# Reshaping a nanobody against a MerR family regulator

The starting design is a 122-residue nanobody that rests all three of its binding loops on a putative MerR family transcriptional regulator from Actinomycetota. The target sequence may be just one domain of that protein.

Target: MSDLKPCIHTLPAWTAAGIRAVVPMSELPTVFPETFDKVARLVTAAGGMVVGPAYARYFGMPTDVVDMEIGFGIAAPVESEELVVTAHPTRRAVIATHIGPYDTLAESYEKLMPWLESQDLDLDDSMFEFYDTGPEVPPADTVTRLVFPLD

Starting nanobody: QVQLQESGGGLVQAGGSLRLSCAASGNVRSIIFMGWYRQAPGKERELVAGILINGMIAYADSVKGRFTISRDNAKNTVYLQMNSLKPEDTAVYYCAVITLANPIYEKGELYWGQGTQVTVSS

Predicted starting complex, target first:
Amino acid sequence: MSDLKPCIHTLPAWTAAGIRAVVPMSELPTVFPETFDKVARLVTAAGGMVVGPAYARYFGMPTDVVDMEIGFGIAAPVESEELVVTAHPTRRAVIATHIGPYDTLAESYEKLMPWLESQDLDLDDSMFEFYDTGPEVPPADTVTRLVFPLD
Amino acid sequence: QVQLQESGGGLVQAGGSLRLSCAASGNVRSIIFMGWYRQAPGKERELVAGILINGMIAYADSVKGRFTISRDNAKNTVYLQMNSLKPEDTAVYYCAVITLANPIYEKGELYWGQGTQVTVSS
């Protein structure tokens, strides 16, 4: 049974490699696996190493498109024409931890978003979903962090 | 794996209102998006309004302030309240649902309703 318990935490520094794209809503079903695969290939081709969680980062309000970045945490910066490589500093963020299958995530958002609005915080214009567990973990134990950085 | 049942279209005079509904059944736990698209003759299908898994709502600029989307999670049903209708809103309206059970390892699916005609007479 998952229990969100959102609160402000310190998110340690990390390096991300992702692909930034403005994606039509209709393409969402295929964009995730295709982009994760592409990022992993590009990181390896650039001599890097995937070490961190898979993530999706969402910017601003959606329209008919979603402005997003999909990628992985990496051990050290790499150079690639197709990757956005970002050194994220240590940062405060609201973090809510979803434990359970991804297809129950909507229930967590239903609890989290009203709570977050009630806190009157200065939030960054983007947020992250971190997919912290791999396929070897049973769905009931799968961990997804919902991360809203503070400005 | 998801079945959609739409209702609520029809003929209405300019300035009038209609309410569309779309009920989803089947594997509804994986839904990350529910919304409405429309397609006028000779035009591409365009997003009208949608609700994402995180509760964020998107509206086409042309309908902002006139249309309101809402969702009843217990019934897995999305509603589109269309007010101040104009002749240019005339189109076939399609419910759209996107499922994604595992963003890392699986493709999602996009499902379309059968479409319901909305006709706004001048």
């Amino acid at each position: 049974m998952s229990d969100l318990k959102p609160c402000i935490h310190t998110l340690p520094a990390w390096t991300a490699a992702g692909i930034r794209a403005v994606v039509p809503m209709s393409e969402l079903p295929t964009v995730f696996p295709e982009t994760f695969d592409k990022v992993a290939r590009l990181v390896t081709a650039a001599g890097g190493m995937v070490v961190g969680p898979a993530y999706a980062r969402y910017f601003g309000m959606p329209t008919d498109v979603v402005d997003m970045e999909i990628g992985f945490g990496i051990a050290a910066p790499v150079e690639s024409e197709e990757l956005v490589v970002t050194a994220h500093p240590t940062r405060r963020a609201v973090i809510a931890t979803h434990i359970g299958p991804y297809d129950t995530l909507a229930e967590s958002y239903e609890k989290l978003m009203p709570w977050l609005e009630s806190q009157d915080l200065d939030l960054d214009d983007s947020m992250f979903e971190f997919y912290d567990t791999g396929p070897e973990v049973p769905p009931a134990d799968t961990v997804t962090r919902l991360v809203f950085p503070l400005d | 794996q998801v079945q959609l049942q739409e209702s609520g279209g029809g003929l209405v005079q300019a300035g009038g209102s209609l309410r569309l509904s779309c009920a989803a059944s089947g594997n509804v736990r994986s839904i990350i998006f529910m919304g409405w698209y429309r397609q006028a003759p000779g035009k591409e299908r365009e997003l009208v309004a949608g609700i994402l898994i995180n509760g964020m709502i998107a509206y086409a600029d042309s309908v902002k302030g006139r249309f309101t989307i809402s969702r009843d999670n217990a019934k897995n049903t999305v509603y589109l309240q269309m007010n101040s209708l104009k002749p240019e809103d005339t189109a076939v309206y399609y419910c759209a649902v996107i499922t994604l059970a595992n963003p890392i390892y699986e493709k999602g699916e996009l499902y379309w309703g059968q479409g319901t005609q909305v006709t706004v007479s001048s």

Residues are numbered sequentially along each chain, without an antibody numbering scheme. Every structure and outcome here comes from a model's prediction, and none from an experiment.

In CDR1, the binder's R29 forms a salt bridge with target D103, and its F33 lies against target M25. CDR2 spans the target's loop around P62 and the helix carrying L105 and Y109. CDR3 reaches from target P29 into an aromatic patch of F32, F36, Y102 and Y131. Each mutant is built from the current lead, initially this design, and compared with it. All changes are in the binder.

## The CDR3 rim and the CDR2 face

K to E at position 107: keep or toss? Keep, as predicted binding improves and the mutant becomes the current lead. The lysine rests on target P33, while the glutamate gives that up and sits near target E34, a like charge. Binder I98 picks up target M25, but the contacts offer no clear explanation for the gain.

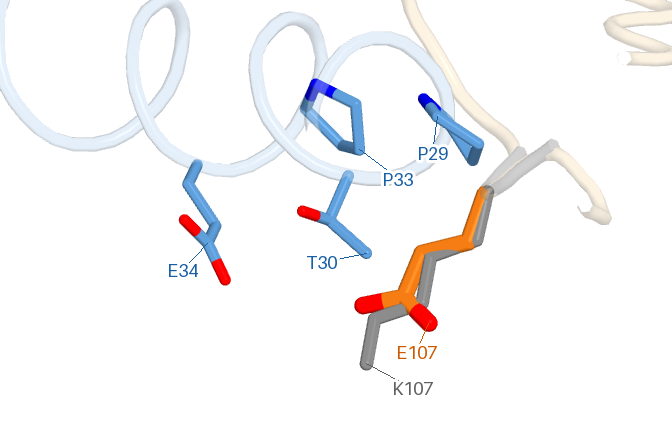
K to E at 107 beside target P29, T30, P33 and E34, with the old side chain gray, the new one orange and the target's residues blue. The close-ups each come from a single predicted structure, whose polar contacts are dashed; the text goes by what most predictions agree on, which may be fewer bonds.

Does predicted binding rise with L to F at position 52? No, it falls. The phenylalanine retains leucine's contacts with target M25 and P62 and adds V66, while binder E107 meets target T30. The ring may fit awkwardly in these surroundings, though nothing in the contacts shows it.

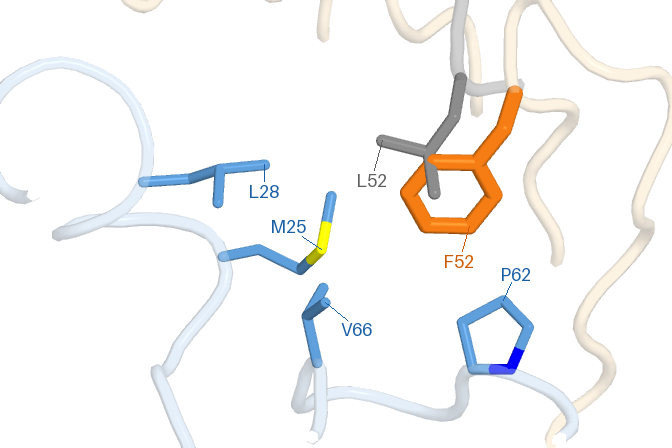
L to F at 52, with target M25, L28, P62 and V66.

Can a mutant with R to K at position 29, I to F at 53 and L to F at 110 out-bind the current lead? No, it falls far short in the prediction, which cannot place it reliably on the target. The original residues meet target D103, the L105/A106/Y109 surface and S26, respectively. Any of the swaps, or their combination, could be responsible.

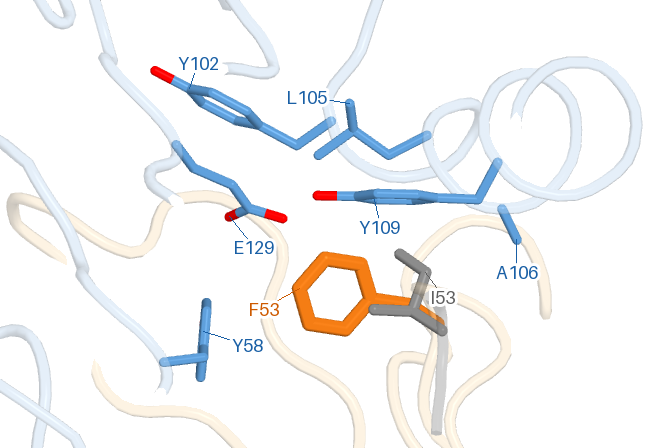
I to F at 53 among target L105, A106, Y109 and their neighbours.

## Around CDR1 and the L105 helix

Is S to F at position 30 one to keep? Toss it, since modelled binding worsens. Serine only grazes target D103, whereas phenylalanine presses against it, and binder I98 loses target M25. A greasy ring is probably poor company for a carboxylate that needs water or polar partners.

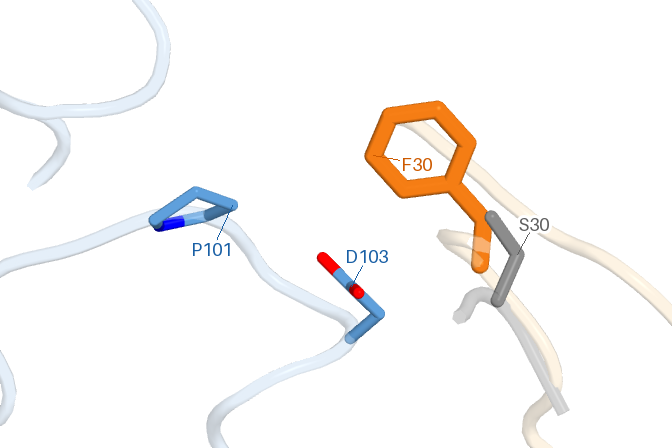
S to F at 30, next to target P101 and D103.

Does F to G at position 33 raise predicted binding? No, it drops sharply. Glycine has no side chain to replace the ring lying on target M25. CDR2 also rearranges: binder L52 trades target P62 for L28, and binder M56 trades target M61 for Y58. The phenylalanine seems both to cover the methionine and to support the neighbouring loop.

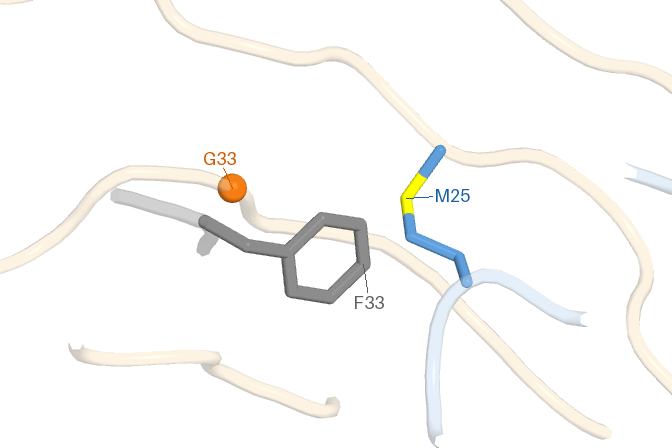
F to G at 33, with target M25.

Could I to H at position 53 beat the current lead? No, it is predicted to fall short. Histidine still touches target L105 and Y109 and forms a hydrogen bond to E129, but lets go of A106. Binder L52 also loses target P62, and binder I98 loses target M25. The new polar bond apparently cannot repay the loss of isoleucine's hydrophobic fit.

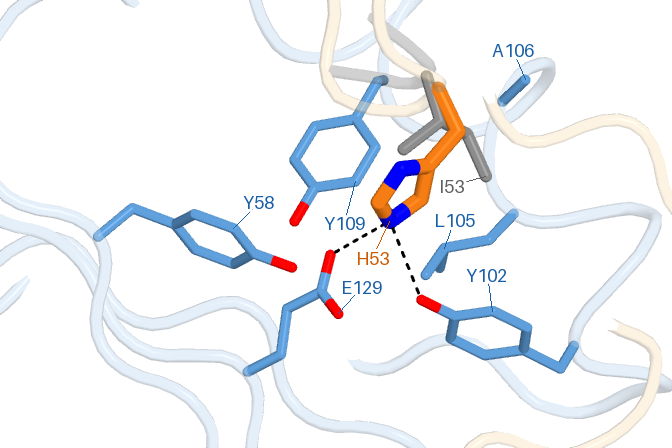
I to H at 53, with target L105, A106, Y109 and E129.

S to G at position 30: keep or toss? Keep, because computed binding improves, making this the current lead. Serine's glancing contact with target D103 becomes a hydrogen bond between the two backbones, although binder I98 slips off target M25. Together with the phenylalanine result, this suggests that a minimal residue lets the main chain approach more favorably.

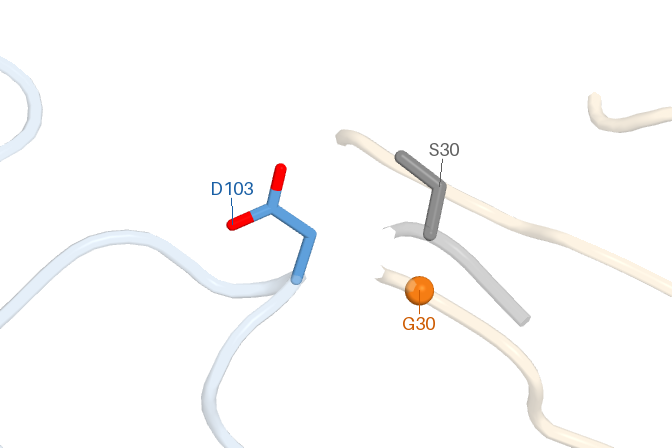
S to G at 30, beside target D103.

## The aromatic patch and the P62 loop

Does predicted binding rise with A to G at position 58, A to E at 101 and I to L at 104? No, it falls steeply. Binder G58 only skims target P62 and T63, where alanine sits snugly, and binder E101 brings negative charge near target D103. Binder L104 holds target F36 and Y131 but loses A54. Each is a plausible cost, and this mutant cannot separate them.

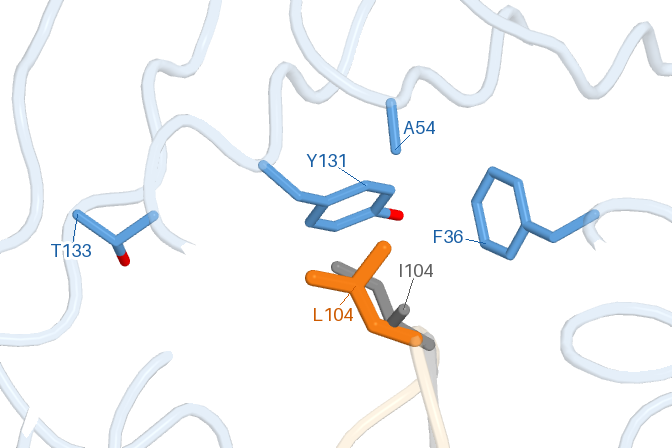
I to L at 104, with target F36, A54, Y131 and T133.

Can L to N at position 100 outdo the current lead? No, its expected binding is weaker. Leucine nestles against target F32 and Y102, while asparagine hardly reaches either. A polar amide is likely a poor substitute for a hydrocarbon side chain between these rings.

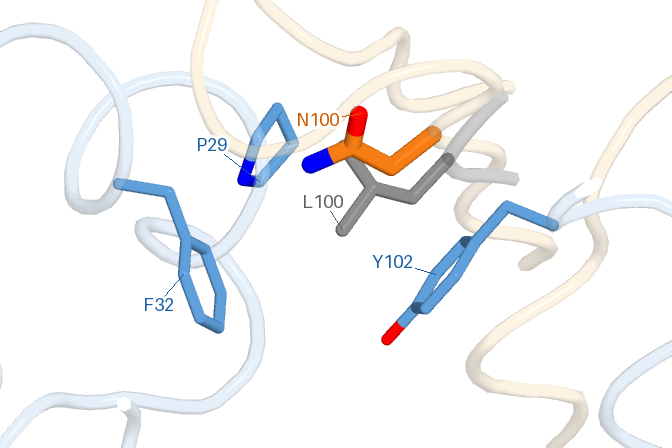
L to N at 100, near target P29, F32 and Y102.

Keep or toss A to F at position 101? Toss, as predicted binding worsens. Alanine brushes target Y102 and D103, and phenylalanine leans fully on D103. As at binder position 30, crowding the aspartate with an aromatic ring appears unhelpful.

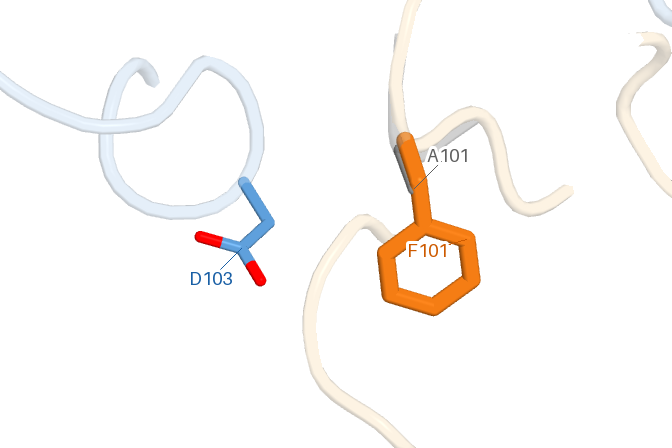
A to F at 101, against target D103.

Does modelled binding climb with I to Y at position 32? No, it stays about flat, so the current lead stands. Isoleucine makes faint contact with target L28 and Y102, whereas tyrosine settles against L28 and F32 and hydrogen-bonds to Y58. The cost of burying its hydroxyl might offset the better reach.

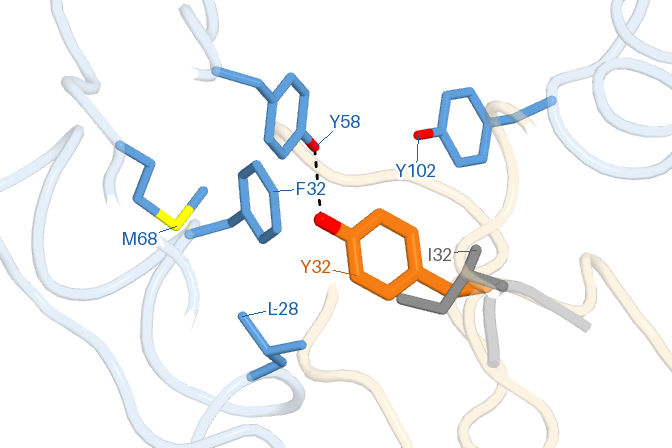
I to Y at 32, with target L28, F32, Y58 and Y102.

Can A to F at position 58 out-bind the current lead? No, the prediction has it falling short. Alanine touches both target P62 and T63, while phenylalanine keeps only T63. The ring may simply be too large to sit close to this loop.

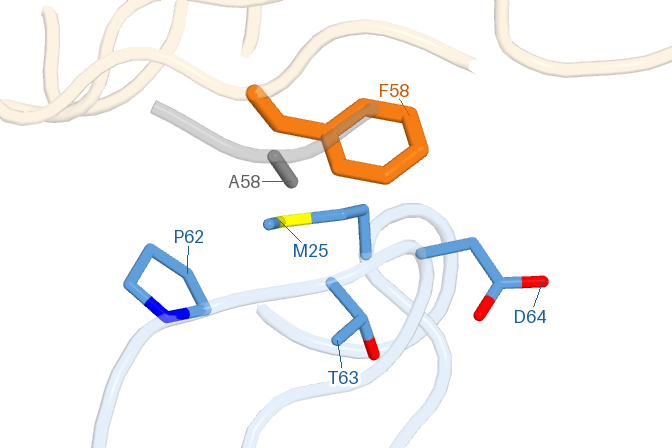
A to F at 58, beside target P62, T63 and D64.

## Across the three loops

G to R at position 55 with L to I at 100: keep or toss? Keep, since predicted binding improves and the pair enters the current lead. Arginine stretches along target E110, M113 and P114, where glycine has no lasting contact. Isoleucine preserves leucine's hold on target F32 and Y102, and binder I98 regains target M25. This mutant alone cannot tell us which change matters.

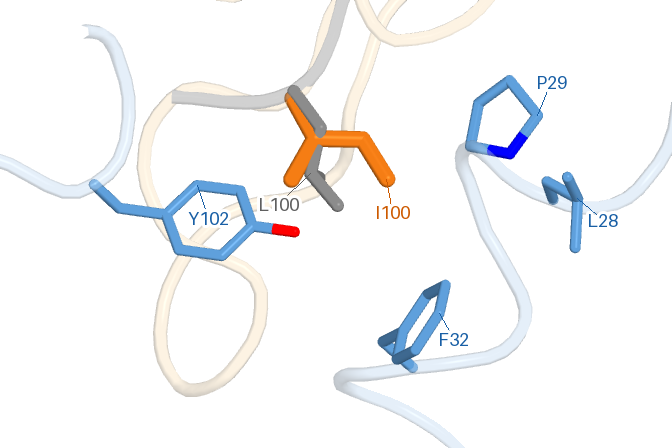
L to I at 100, with target L28, P29, F32 and Y102.

Does computed binding rise with I to Y at position 32, L to F at 52 and A to P at 101? Yes, it rises, and all three carry forward. Binder Y32 lies against target L28 and Y58, hydrogen-bonding to the latter, and binder F52 adds target V66. Proline, like alanine, only brushes target Y102 and D103, but may stiffen CDR3. Binder I98 and Y105 gain target L28 and G134, respectively, while binder G30 loses its backbone bond and A58 and I100 release target P62 and Y102.

On earlier leads, the tyrosine alone is neutral and the phenylalanine alone is harmful. The gain could come from the proline, from cooperation among the changes, or from their new surroundings.

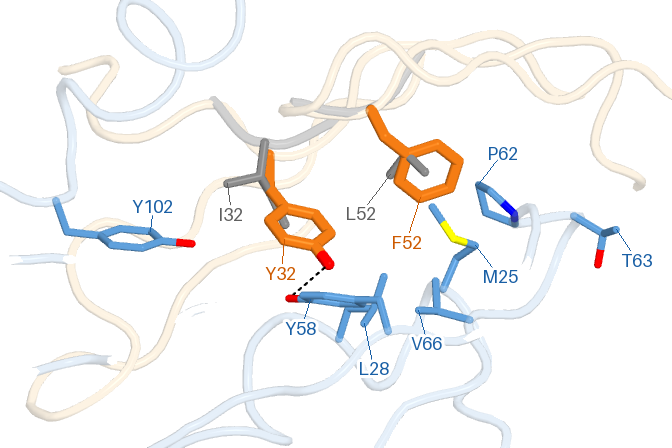
L to F at 52 and I to Y at 32, with target M25, L28, Y58, P62 and V66.

Can P to G at position 103 with I to Y at 104 beat the current lead? No, its predicted binding is weaker. Tyrosine adds target F32 and A54 to isoleucine's contacts and hydrogen-bonds to the backbone of T133. Glycine, however, abandons proline's seat among target F32, Y102 and Y131, and binder I53 shifts from target Y109 to Y102. Lost packing and a floppier loop may outweigh the additions, but neither change is tested alone.

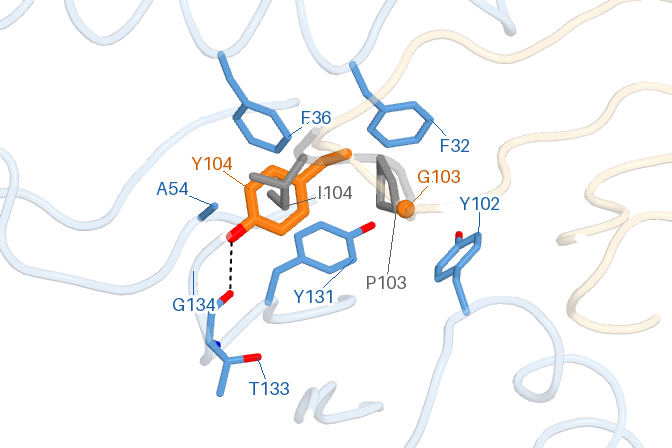
I to Y at 104 and P to G at 103, with target F32, F36, Y102, Y131 and T133.

## Near target D103, P29 and E110

Is R to W at position 29 a keep or a toss? A toss, with predicted binding far worse. Tryptophan cannot replace the salt bridge to target D103 and scarcely meets that residue, and the nanobody shifts on the target. The charge pair probably helps set the whole orientation.

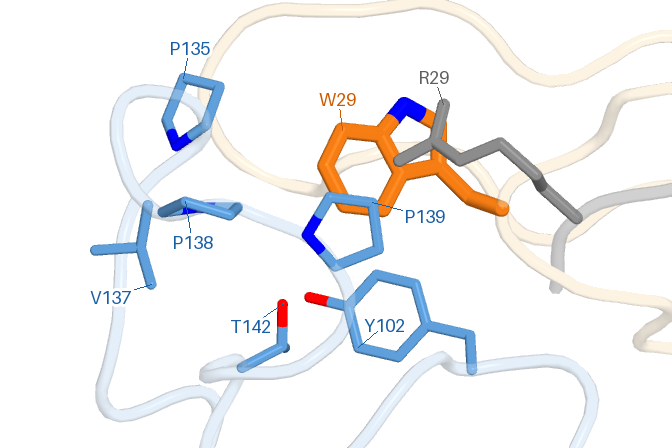
R to W at 29, with the old binder laid onto the new pose near target Y102, P135, V137, P138 and P139.

Does expected binding rise with G to V at position 108? No, it falls a long way. Valine touches target L28, P29 and F32, but glycine's backbone hydrogen bond to P29 disappears. Binder Y32 loses its bond to target Y58, and binder F52 and I98 lose target V66 and L28, despite a new salt bridge from binder R55 to target E110. The side chain seems to wedge apart a spot where the backbones need to meet.

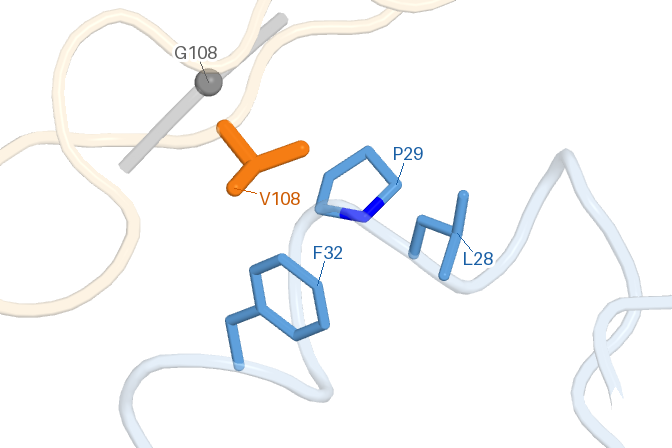
G to V at 108, with target L28, P29 and F32.

Can R to G at position 55 out-bind the current lead? No, the prediction is roughly a tie, so arginine stays. Its contacts with target E110, M113 and P114 vanish, while binder Y32 picks up target F32. The arginine looks dispensable here, hinting that isoleucine at 100 drives their earlier joint gain, although the lead has changed in between.

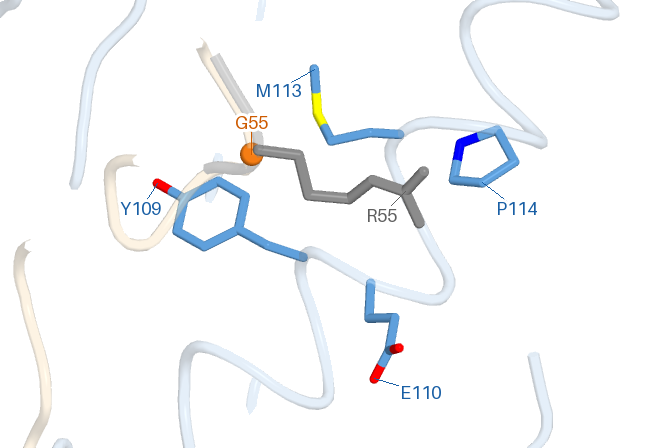
R to G at 55, with target Y109, E110, M113 and P114.

## The interface as a whole

The best design is the mutant that introduces Y32, F52 and P101 together, on top of E107, G30, R55 and I100. It is predicted to bind far better than the starting nanobody, with a confidently modelled interface.

Final nanobody: QVQLQESGGGLVQAGGSLRLSCAASGNVRGIYFMGWYRQAPGKERELVAGIFINRMIAYADSVKGRFTISRDNAKNTVYLQMNSLKPEDTAVYYCAVITIPNPIYEEGELYWGQGTQVTVSS

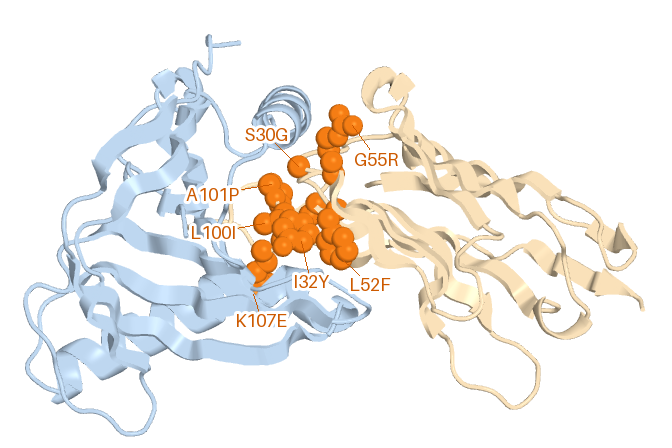
The final complex, with the target pale blue, the binder pale orange and side chains that differ from the start as orange spheres.

The predictions favor a hydrophobic centre held in place by precise polar contacts. On the binder, that means a ring at 33 over target M25, an aliphatic side chain at 53 against target L105 and Y109, and another at 100 against target F32. Binder P103 and I104 appear to suit the aromatic patch, though they are only changed in combinations. Arginine at 29 pairs with target D103, and glycine at 108 lets the backbone bond to target P29.

Glycine is also favored at 30, alanine at 58 and glutamate over lysine at 107, while 55 takes arginine or glycine. Binder Y32, F52 and P101 are supported only as a set. The predictions argue against aromatic rings beside target D103, polar replacements at binder 53 and 100, and added bulk at binder 58 and 108, even when the new side chain touches more of the target.